Minibinder design against a winged helix-turn-helix protein

A helical glutamine, flanked by lysines, stood at the centre of the site on this target, a winged helix-turn-helix domain-containing protein from Muribaculaceae. Every structure and binding outcome described here was computed rather than measured.

Target sequence: MNTDTIGLNAGCVWATLNEADALGTKQLKKIAKIKTEKDLYAALGWLAREGKVNFQESEDGKELIVSLVQ

Starting binder, 90 residues: SKSPREIILEKFGEAAEKYTKEFPELEELAEEGFELIEEAFDLLDRGGSEDEIDDATTELILFMIKVKRNNPGWLKDIKKHVNKLIKLLQ

Modelled complex:
Amino acid sequence: MNTDTIGLNAGCVWATLNEADALGTKQLKKIAKIKTEKDLYAALGWLAREGKVNFQESEDGKELIVSLVQ
Amino acid sequence: SKSPREIILEKFGEAAEKYTKEFPELEELAEEGFELIEEAFDLLDRGGSEDEIDDATTELILFMIKVKRNNPGWLKDIKKHVNKLIKLLQ
């Protein structure tokens, strides 16, 4: 995992959210085809730094719900 | 009174009929949606493994993406009902 792969994964995550709206991290990882949870959160950190995502806790508190900033 | 299964199937069916009447090419996608919804309810009835539930949830989300690509209005009409089913699976 390096800067280039984090940026590529961030692009995939962004595209997935753009089509599917809000997703929990489990489904986001699976649909965006991100291999590991570590890679997913690195990509989310990239998008968060760019101001492109919102985070909300799931009702049971066990998962982040991620959506694009409107 | 109607069960969650009956409500979700009824509302999905009403939207499917509306959009396939105007756009007959969507009939195969509507059939896919019915199959996925019925499979999800079968999973709820018998109790599914974590993997089965994750797969069913993934397929419903991918289905909604396909609907959005074909007709955003159709997605608008079904989104809350499909999301309710996804919530029941959790």

That glutamine, target Gln27, met Thr57, Thr58 and Ile61 on helix 3 of the binder. Acidic residues early in this helix paired with target Lys26 and Lys30, while basic residues further along and on helix 4 paired with target Glu19, Asp21 and Glu59. Each variant was made from the template, meaning the best design so far. Mutated residues always belong to the binder.

Variant 1. Thr58 to Val, Ile61 to Met and Lys79 to Arg came together. Thr58 had hydrogen-bonded to target Gln27, Ile61 had rested against target Leu23, Gln27 and Ile31, and Lys79 had paired with target Asp21. Carrying these mutations, the binder was predicted to attach far less firmly. No reliable complex emerged, and the loss could not be assigned to one mutation.

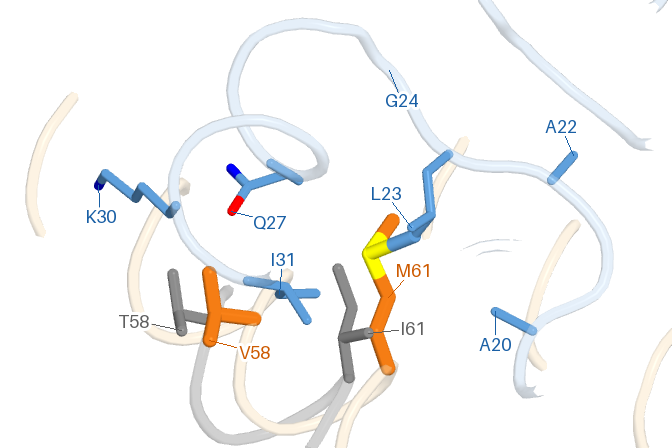
Ile61 to Met and Thr58 to Val near target Leu23, Gln27, Lys30 and Ile31, with old side chains gray, new ones orange and target residues blue. These views use one predicted model apiece and draw its polar contacts as dashes; a bond that most other predictions lack is treated as absent in the text.

Variant 2. Asp54 to Tyr, Ile65 to Leu and Lys68 to Arg altered helix 3. The old residues had, respectively, paired with target Lys26, touched target Glu19 and Ala20, and hydrogen-bonded to the backbone of target Asn18. The modelled grip loosened. The binder shifted, with Tyr54 against target Lys26 and Gln27, and Leu65 and Arg68 against target Glu19. Lost salt bridges to target Lys26 may have outweighed the one Arg68 gained.

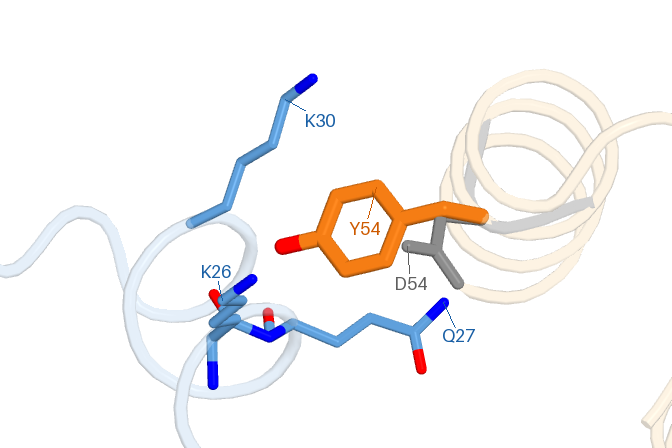
Asp54 to Tyr near target Lys26, Gln27 and Lys30, with the old binder overlaid on the new pose.

Variant 3. The mutations were Glu38 to Asn on helix 2, and Thr57 to Ile and Met64 to Leu on helix 3. Only Thr57 had made steady contact, with target Gln27. Predicted affinity turned out higher, and this became the template. Ile57 still lay against that glutamine, perhaps burying more surface, although its contribution was not isolated.

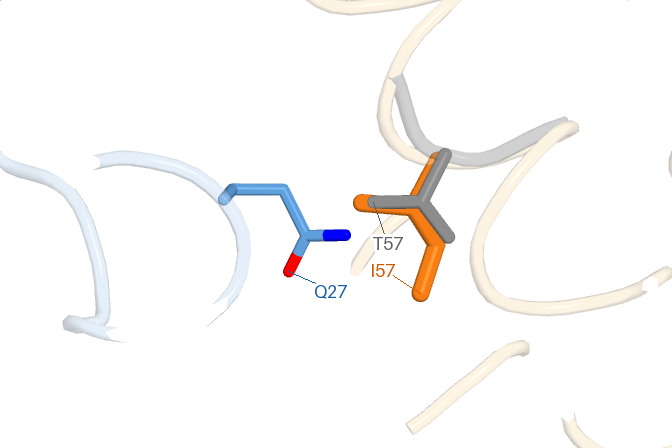
Thr57 to Ile beside target Gln27.

Variant 4. Ile61 to Met alone replaced the side chain touching target Leu23, Gln27 and Ile31. In the computed evaluation, it hurt binding. Methionine kept the same partners, so the contacts did not explain the loss. A branched, less flexible isoleucine may fit this largely nonpolar patch better.

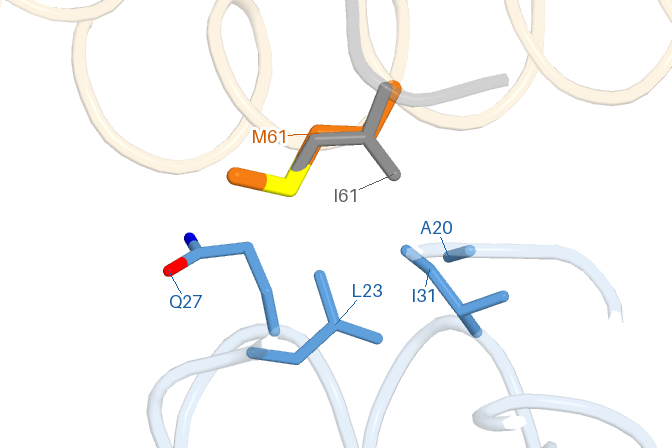
Ile61 to Met among target Ala20, Leu23, Gln27 and Ile31.

Variant 5. Thr58 to Val, Ile61 to Met and Lys79 to Arg were applied to the newer template. Here Thr58 only grazed target Gln27, Lys30 and Ile31, while Ile61 and Lys79 had their original partners. The binder was expected to attach much less firmly. It found no dependable placement, a larger loss than with Met61 alone.

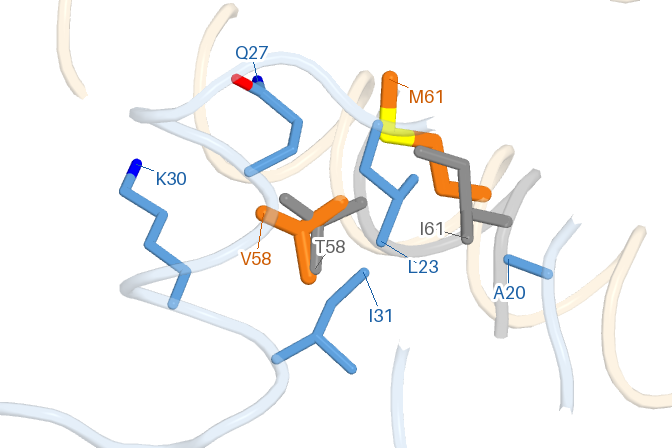
Ile61 to Met and Thr58 to Val near target Leu23, Gln27, Lys30 and Ile31.

Variant 6. Lys68 to Ala shortened a side chain that had hydrogen-bonded to the backbone of target Asn18 and Glu19. The predicted grip loosened sharply, leaving no trustworthy complex. Alanine's methyl group cannot make those bonds, which probably secured this end of helix 3.

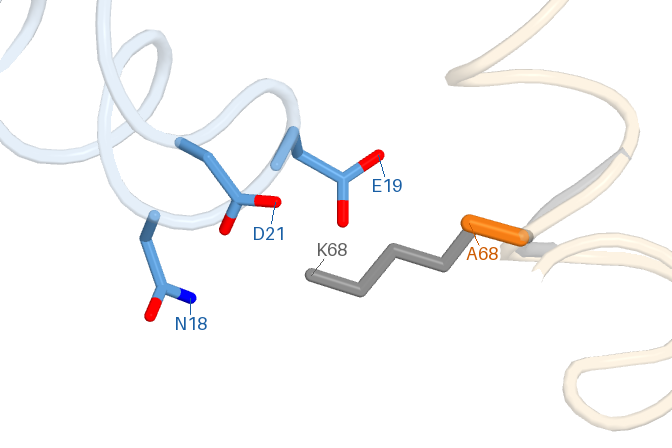
Lys68 to Ala, overlaid on the template's pose, near target Asn18, Glu19 and Asp21.

Variant 7. Thr58 to Val alone exchanged a hydroxyl for a methyl in light contact with target Gln27, Lys30 and Ile31. Computed affinity turned out far lower, and the binder's position was uncertain. The hydroxyl may have mattered in this template, though such faint contacts did not show why.

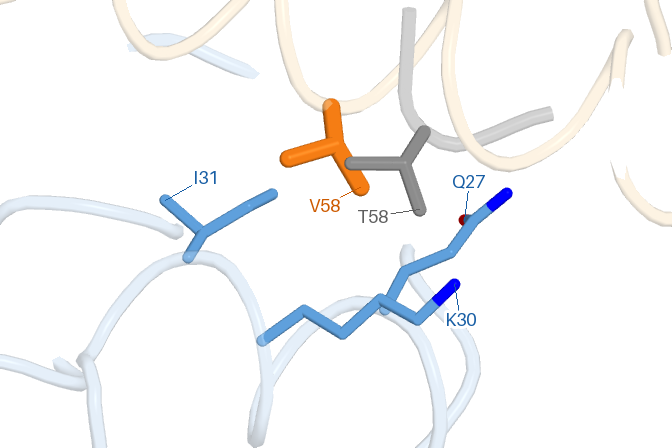
Thr58 to Val beside target Gln27, Lys30 and Ile31.

Variant 8. Asp54 to Asn, Ile57 to Thr and Lys68 to Gln changed, respectively, a salt bridge partner of target Lys26, a neighbour of target Gln27 and a hydrogen bond donor to the target backbone. Together they severely hurt predicted binding. No credible complex formed, plausibly because charges were removed at both ends of the interface.

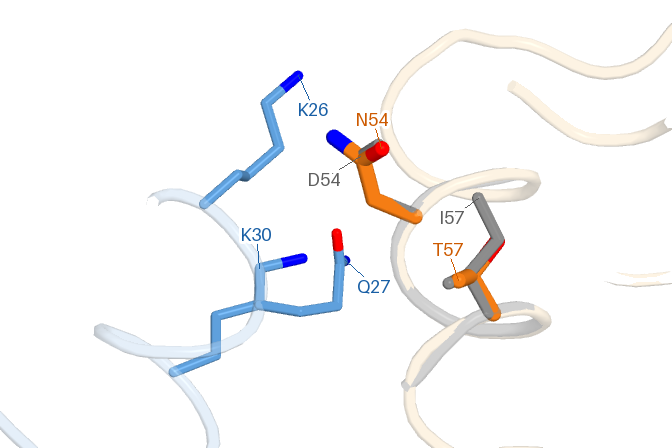
Asp54 to Asn and Ile57 to Thr, overlaid on the template's pose, near target Lys26, Gln27 and Lys30.

Variant 9. Asp54 to Arg reversed the charge paired with target Lys26. Carrying it, the binder was modelled as attaching far less firmly, with no settled position. Repulsion from target Lys26 and Lys30 was the likely cause.

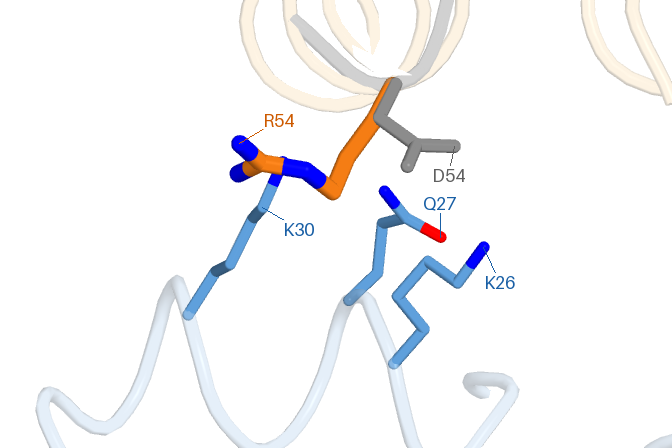
Asp54 to Arg, overlaid on the template's pose, near target Lys26, Gln27 and Lys30.

Variant 10. Thr58 to Val came with Lys79 to Arg and Ile86 to Val on helix 4. Thr58 had brushed the target, Lys79 had paired with target Asp21, and Ile86 had lacked steady contact. The predicted grip tightened, and this became the template. In a shifted pose, Val58 sat against target Gln27, Lys30 and Ile31, and Val86 grazed target Ala22. Arg79 kept the salt bridge while reaching target Glu19 and the backbone of target Asn18. Given variant 7, Val58 apparently needed one or both helix 4 mutations, perhaps to reposition the binder.

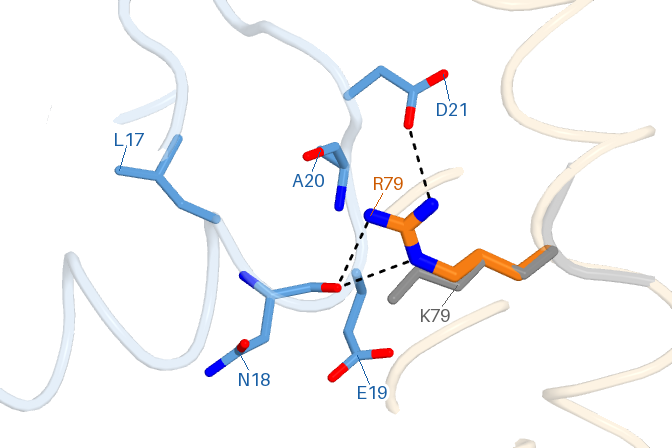
Lys79 to Arg near target Asn18, Glu19 and Asp21, with the old binder overlaid on the new pose.

Variant 11. Ile61 to Met replaced a residue now resting on target Ala20 and Ile31. Modelled affinity turned out much lower. Met61 kept both and added target Glu19, while binder Arg79 traded its bonds to target Asn18 and Asp21 for a salt bridge to that glutamate. Again, methionine's shape probably suited the patch poorly.

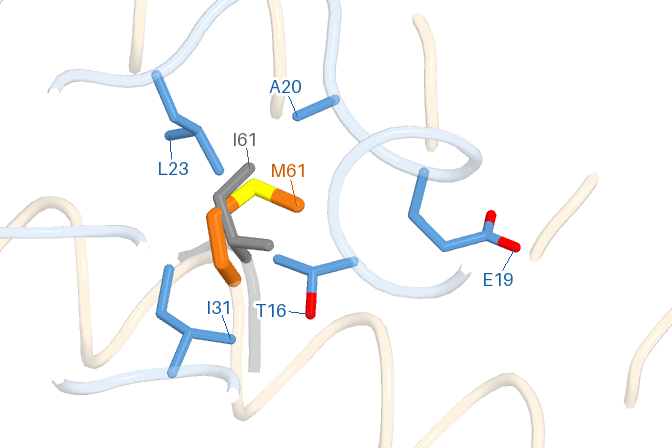
Ile61 to Met among target Glu19, Ala20 and Ile31.

Variant 12. Asp54 to Ser, Leu62 to Met and Leu64 to Arg were combined. Asp54 had bonded to target Lys26 and Gln27, and the leucines had touched target Ile31 and Glu19, respectively. The set greatly hurt computed binding. Ser54 hydrogen-bonded to target Lys30, Met62 scarcely reached target Ile31, and Arg64 bonded to the backbone of target Ala20. The new bonds seemingly could not replace the lost salt bridges and packing.

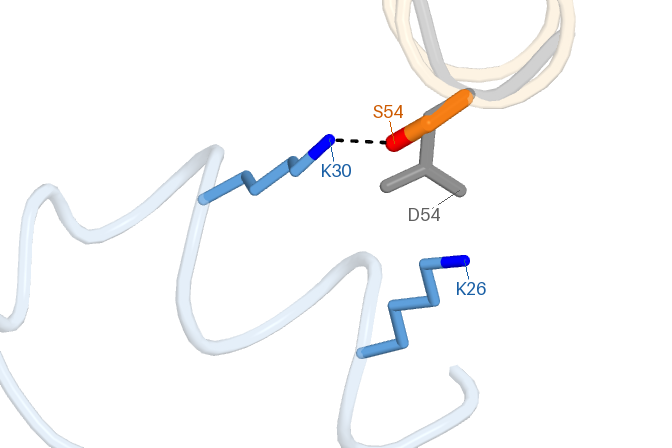
Asp54 to Ser near target Lys26 and Lys30, with the old binder overlaid on the new pose.

Variant 13. The mutations were Ile61 to Ser, Lys68 to Asn and Gln90 to Val. Ile61 had covered target Ala20 and Ile31, Lys68 had paired with target Glu19, and terminal Gln90 had bonded to the backbone of target Ala22. The binder was predicted to attach far less firmly and could not be placed reliably. Each mutation removed the chemistry behind a contact, so all may have contributed.

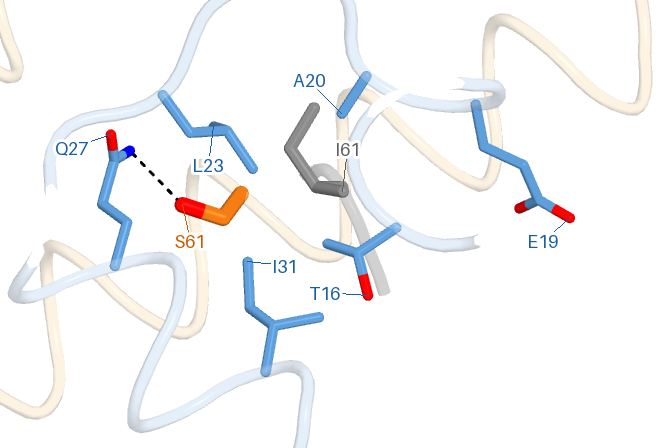
Ile61 to Ser near target Ala20, Leu23 and Ile31.

Variant 14. Ile57 to Asp and Leu62 to Phe changed the neighbours of target Gln27 and Ile31, while Asn83 to Gln lengthened a helix 4 residue bonded to the backbone of target Glu19 and Asp21. The computed grip loosened greatly, with no convincing complex. Added charge, added bulk or a displaced amide could each have been responsible.

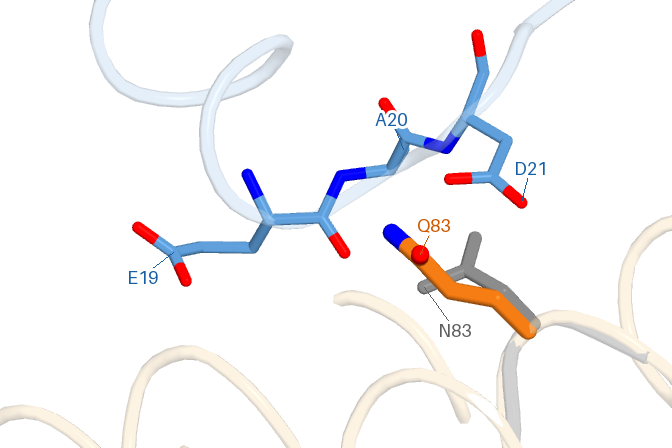
Asn83 to Gln, overlaid on the template's pose, near target Glu19, Ala20 and Asp21.

Variant 15. Leu75 to Ala trimmed a helix 4 residue that had grazed target Glu19. Predicted affinity turned out higher, and this became the template. Ala75 made no steady contact, but binder Arg79 moved its salt bridge from target Asp21 to Glu19. The smaller residue may have eased crowding there, since a similar switch in variant 11 had accompanied a loss.

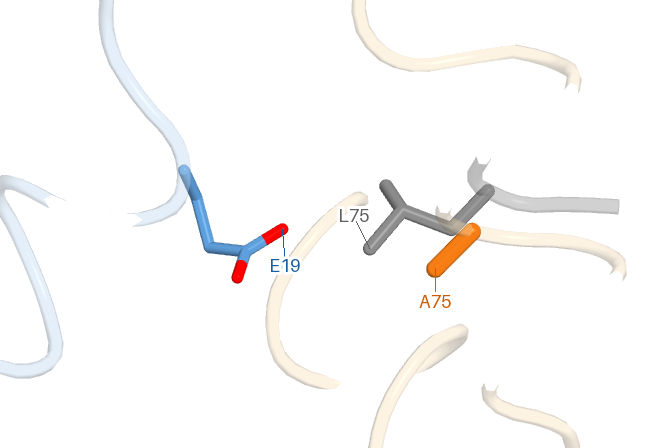
Leu75 to Ala beside target Glu19.

Variant 16. Leu43 to Ile changed a helix 2 residue with no lasting target contact. It neither helped nor hurt modelled binding appreciably, and the template was retained. A conservative exchange away from the interface presumably disturbed little.

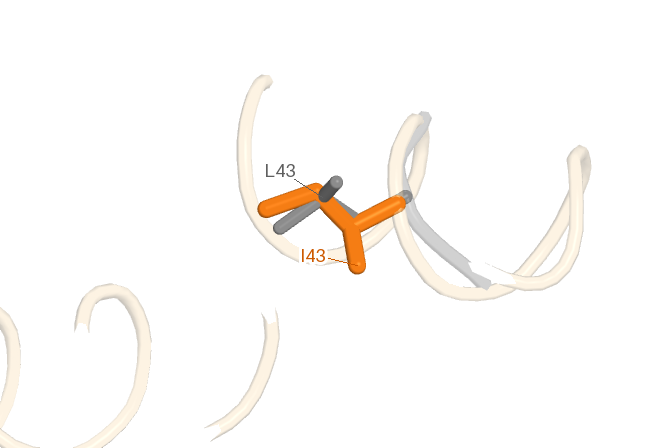
Leu43 to Ile, with no target residue near enough to draw.

Variant 17. Ile61 to Glu, Arg79 to Asn and Gln90 to Trp replaced, respectively, packing against target Ala20 and Ile31, a salt bridge to target Glu19 and a bond to the backbone of target Ala22. The binder was expected to attach much less firmly, and no clear pose emerged. A charge on the nonpolar patch was one plausible cause.

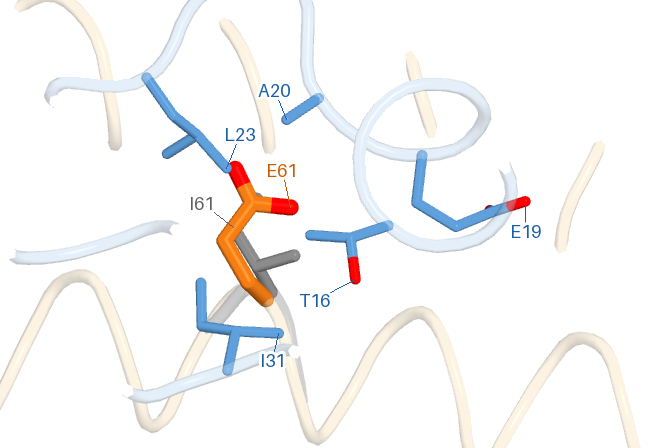
Ile61 to Glu, overlaid on the template's pose, near target Glu19, Ala20 and Ile31.

Variant 18. Ile61 to Glu and Leu62 to Val changed residues lying on target Ile31, and Asn83 to Asp changed the amide bonded to the backbone of target Glu19 and Asp21. The predicted grip loosened drastically, leaving the complex undefined. Those acidic target residues may have repelled the new carboxylates.

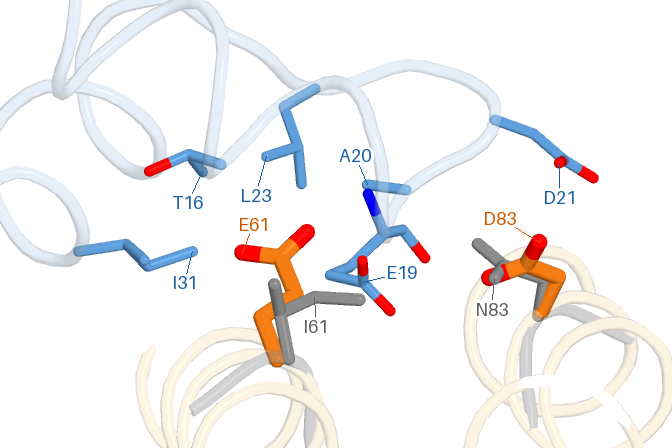
Ile61 to Glu and Asn83 to Asp, overlaid on the template's pose, near target Glu19, Asp21 and Ile31.

The best design was variant 15, with a confidently modelled interface and far better predicted binding than the start. It carried Glu38 to Asn, Thr57 to Ile, Thr58 to Val, Met64 to Leu, Leu75 to Ala, Lys79 to Arg and Ile86 to Val.

Final sequence: SKSPREIILEKFGEAAEKYTKEFPELEELAEEGFELINEAFDLLDRGGSEDEIDDAIVELILFLIKVKRNNPGWAKDIRKHVNKLVKLLQ

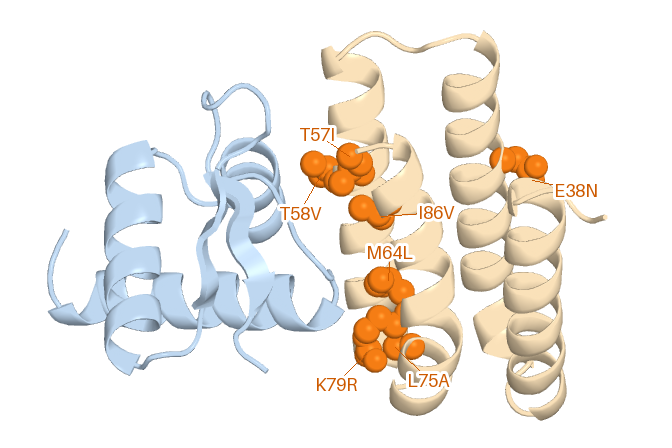
The final complex, with the target pale blue, the binder pale orange and side chains that differ from the start as orange spheres.

The predictions favored a nonpolar centre between oppositely charged ends. In the centre, binder Ile57, Val58, Ile61 and Leu62 together covered target Ala20, Gln27 and Ile31, although Val58 was favored only alongside Arg79 and Val86. At one end, binder Asp51, Asp54 and Asp55 paired with target Lys26 and Lys30. At the other, binder Lys68, Arg79 and Lys87 paired with target Glu19 and Asp21, with Leu64 and Ile65 against the glutamate and a small residue preferred at binder position 75. Binder Asn83 and Gln90 added hydrogen bonds to the target backbone, though neither was tested alone.

The clearest things to avoid, each isolated by a single mutation, were methionine at binder position 61, arginine at 54 and alanine at 68. Combined mutations also argued, less directly, against polar residues at 61 and against losing the charge at 54 or 68.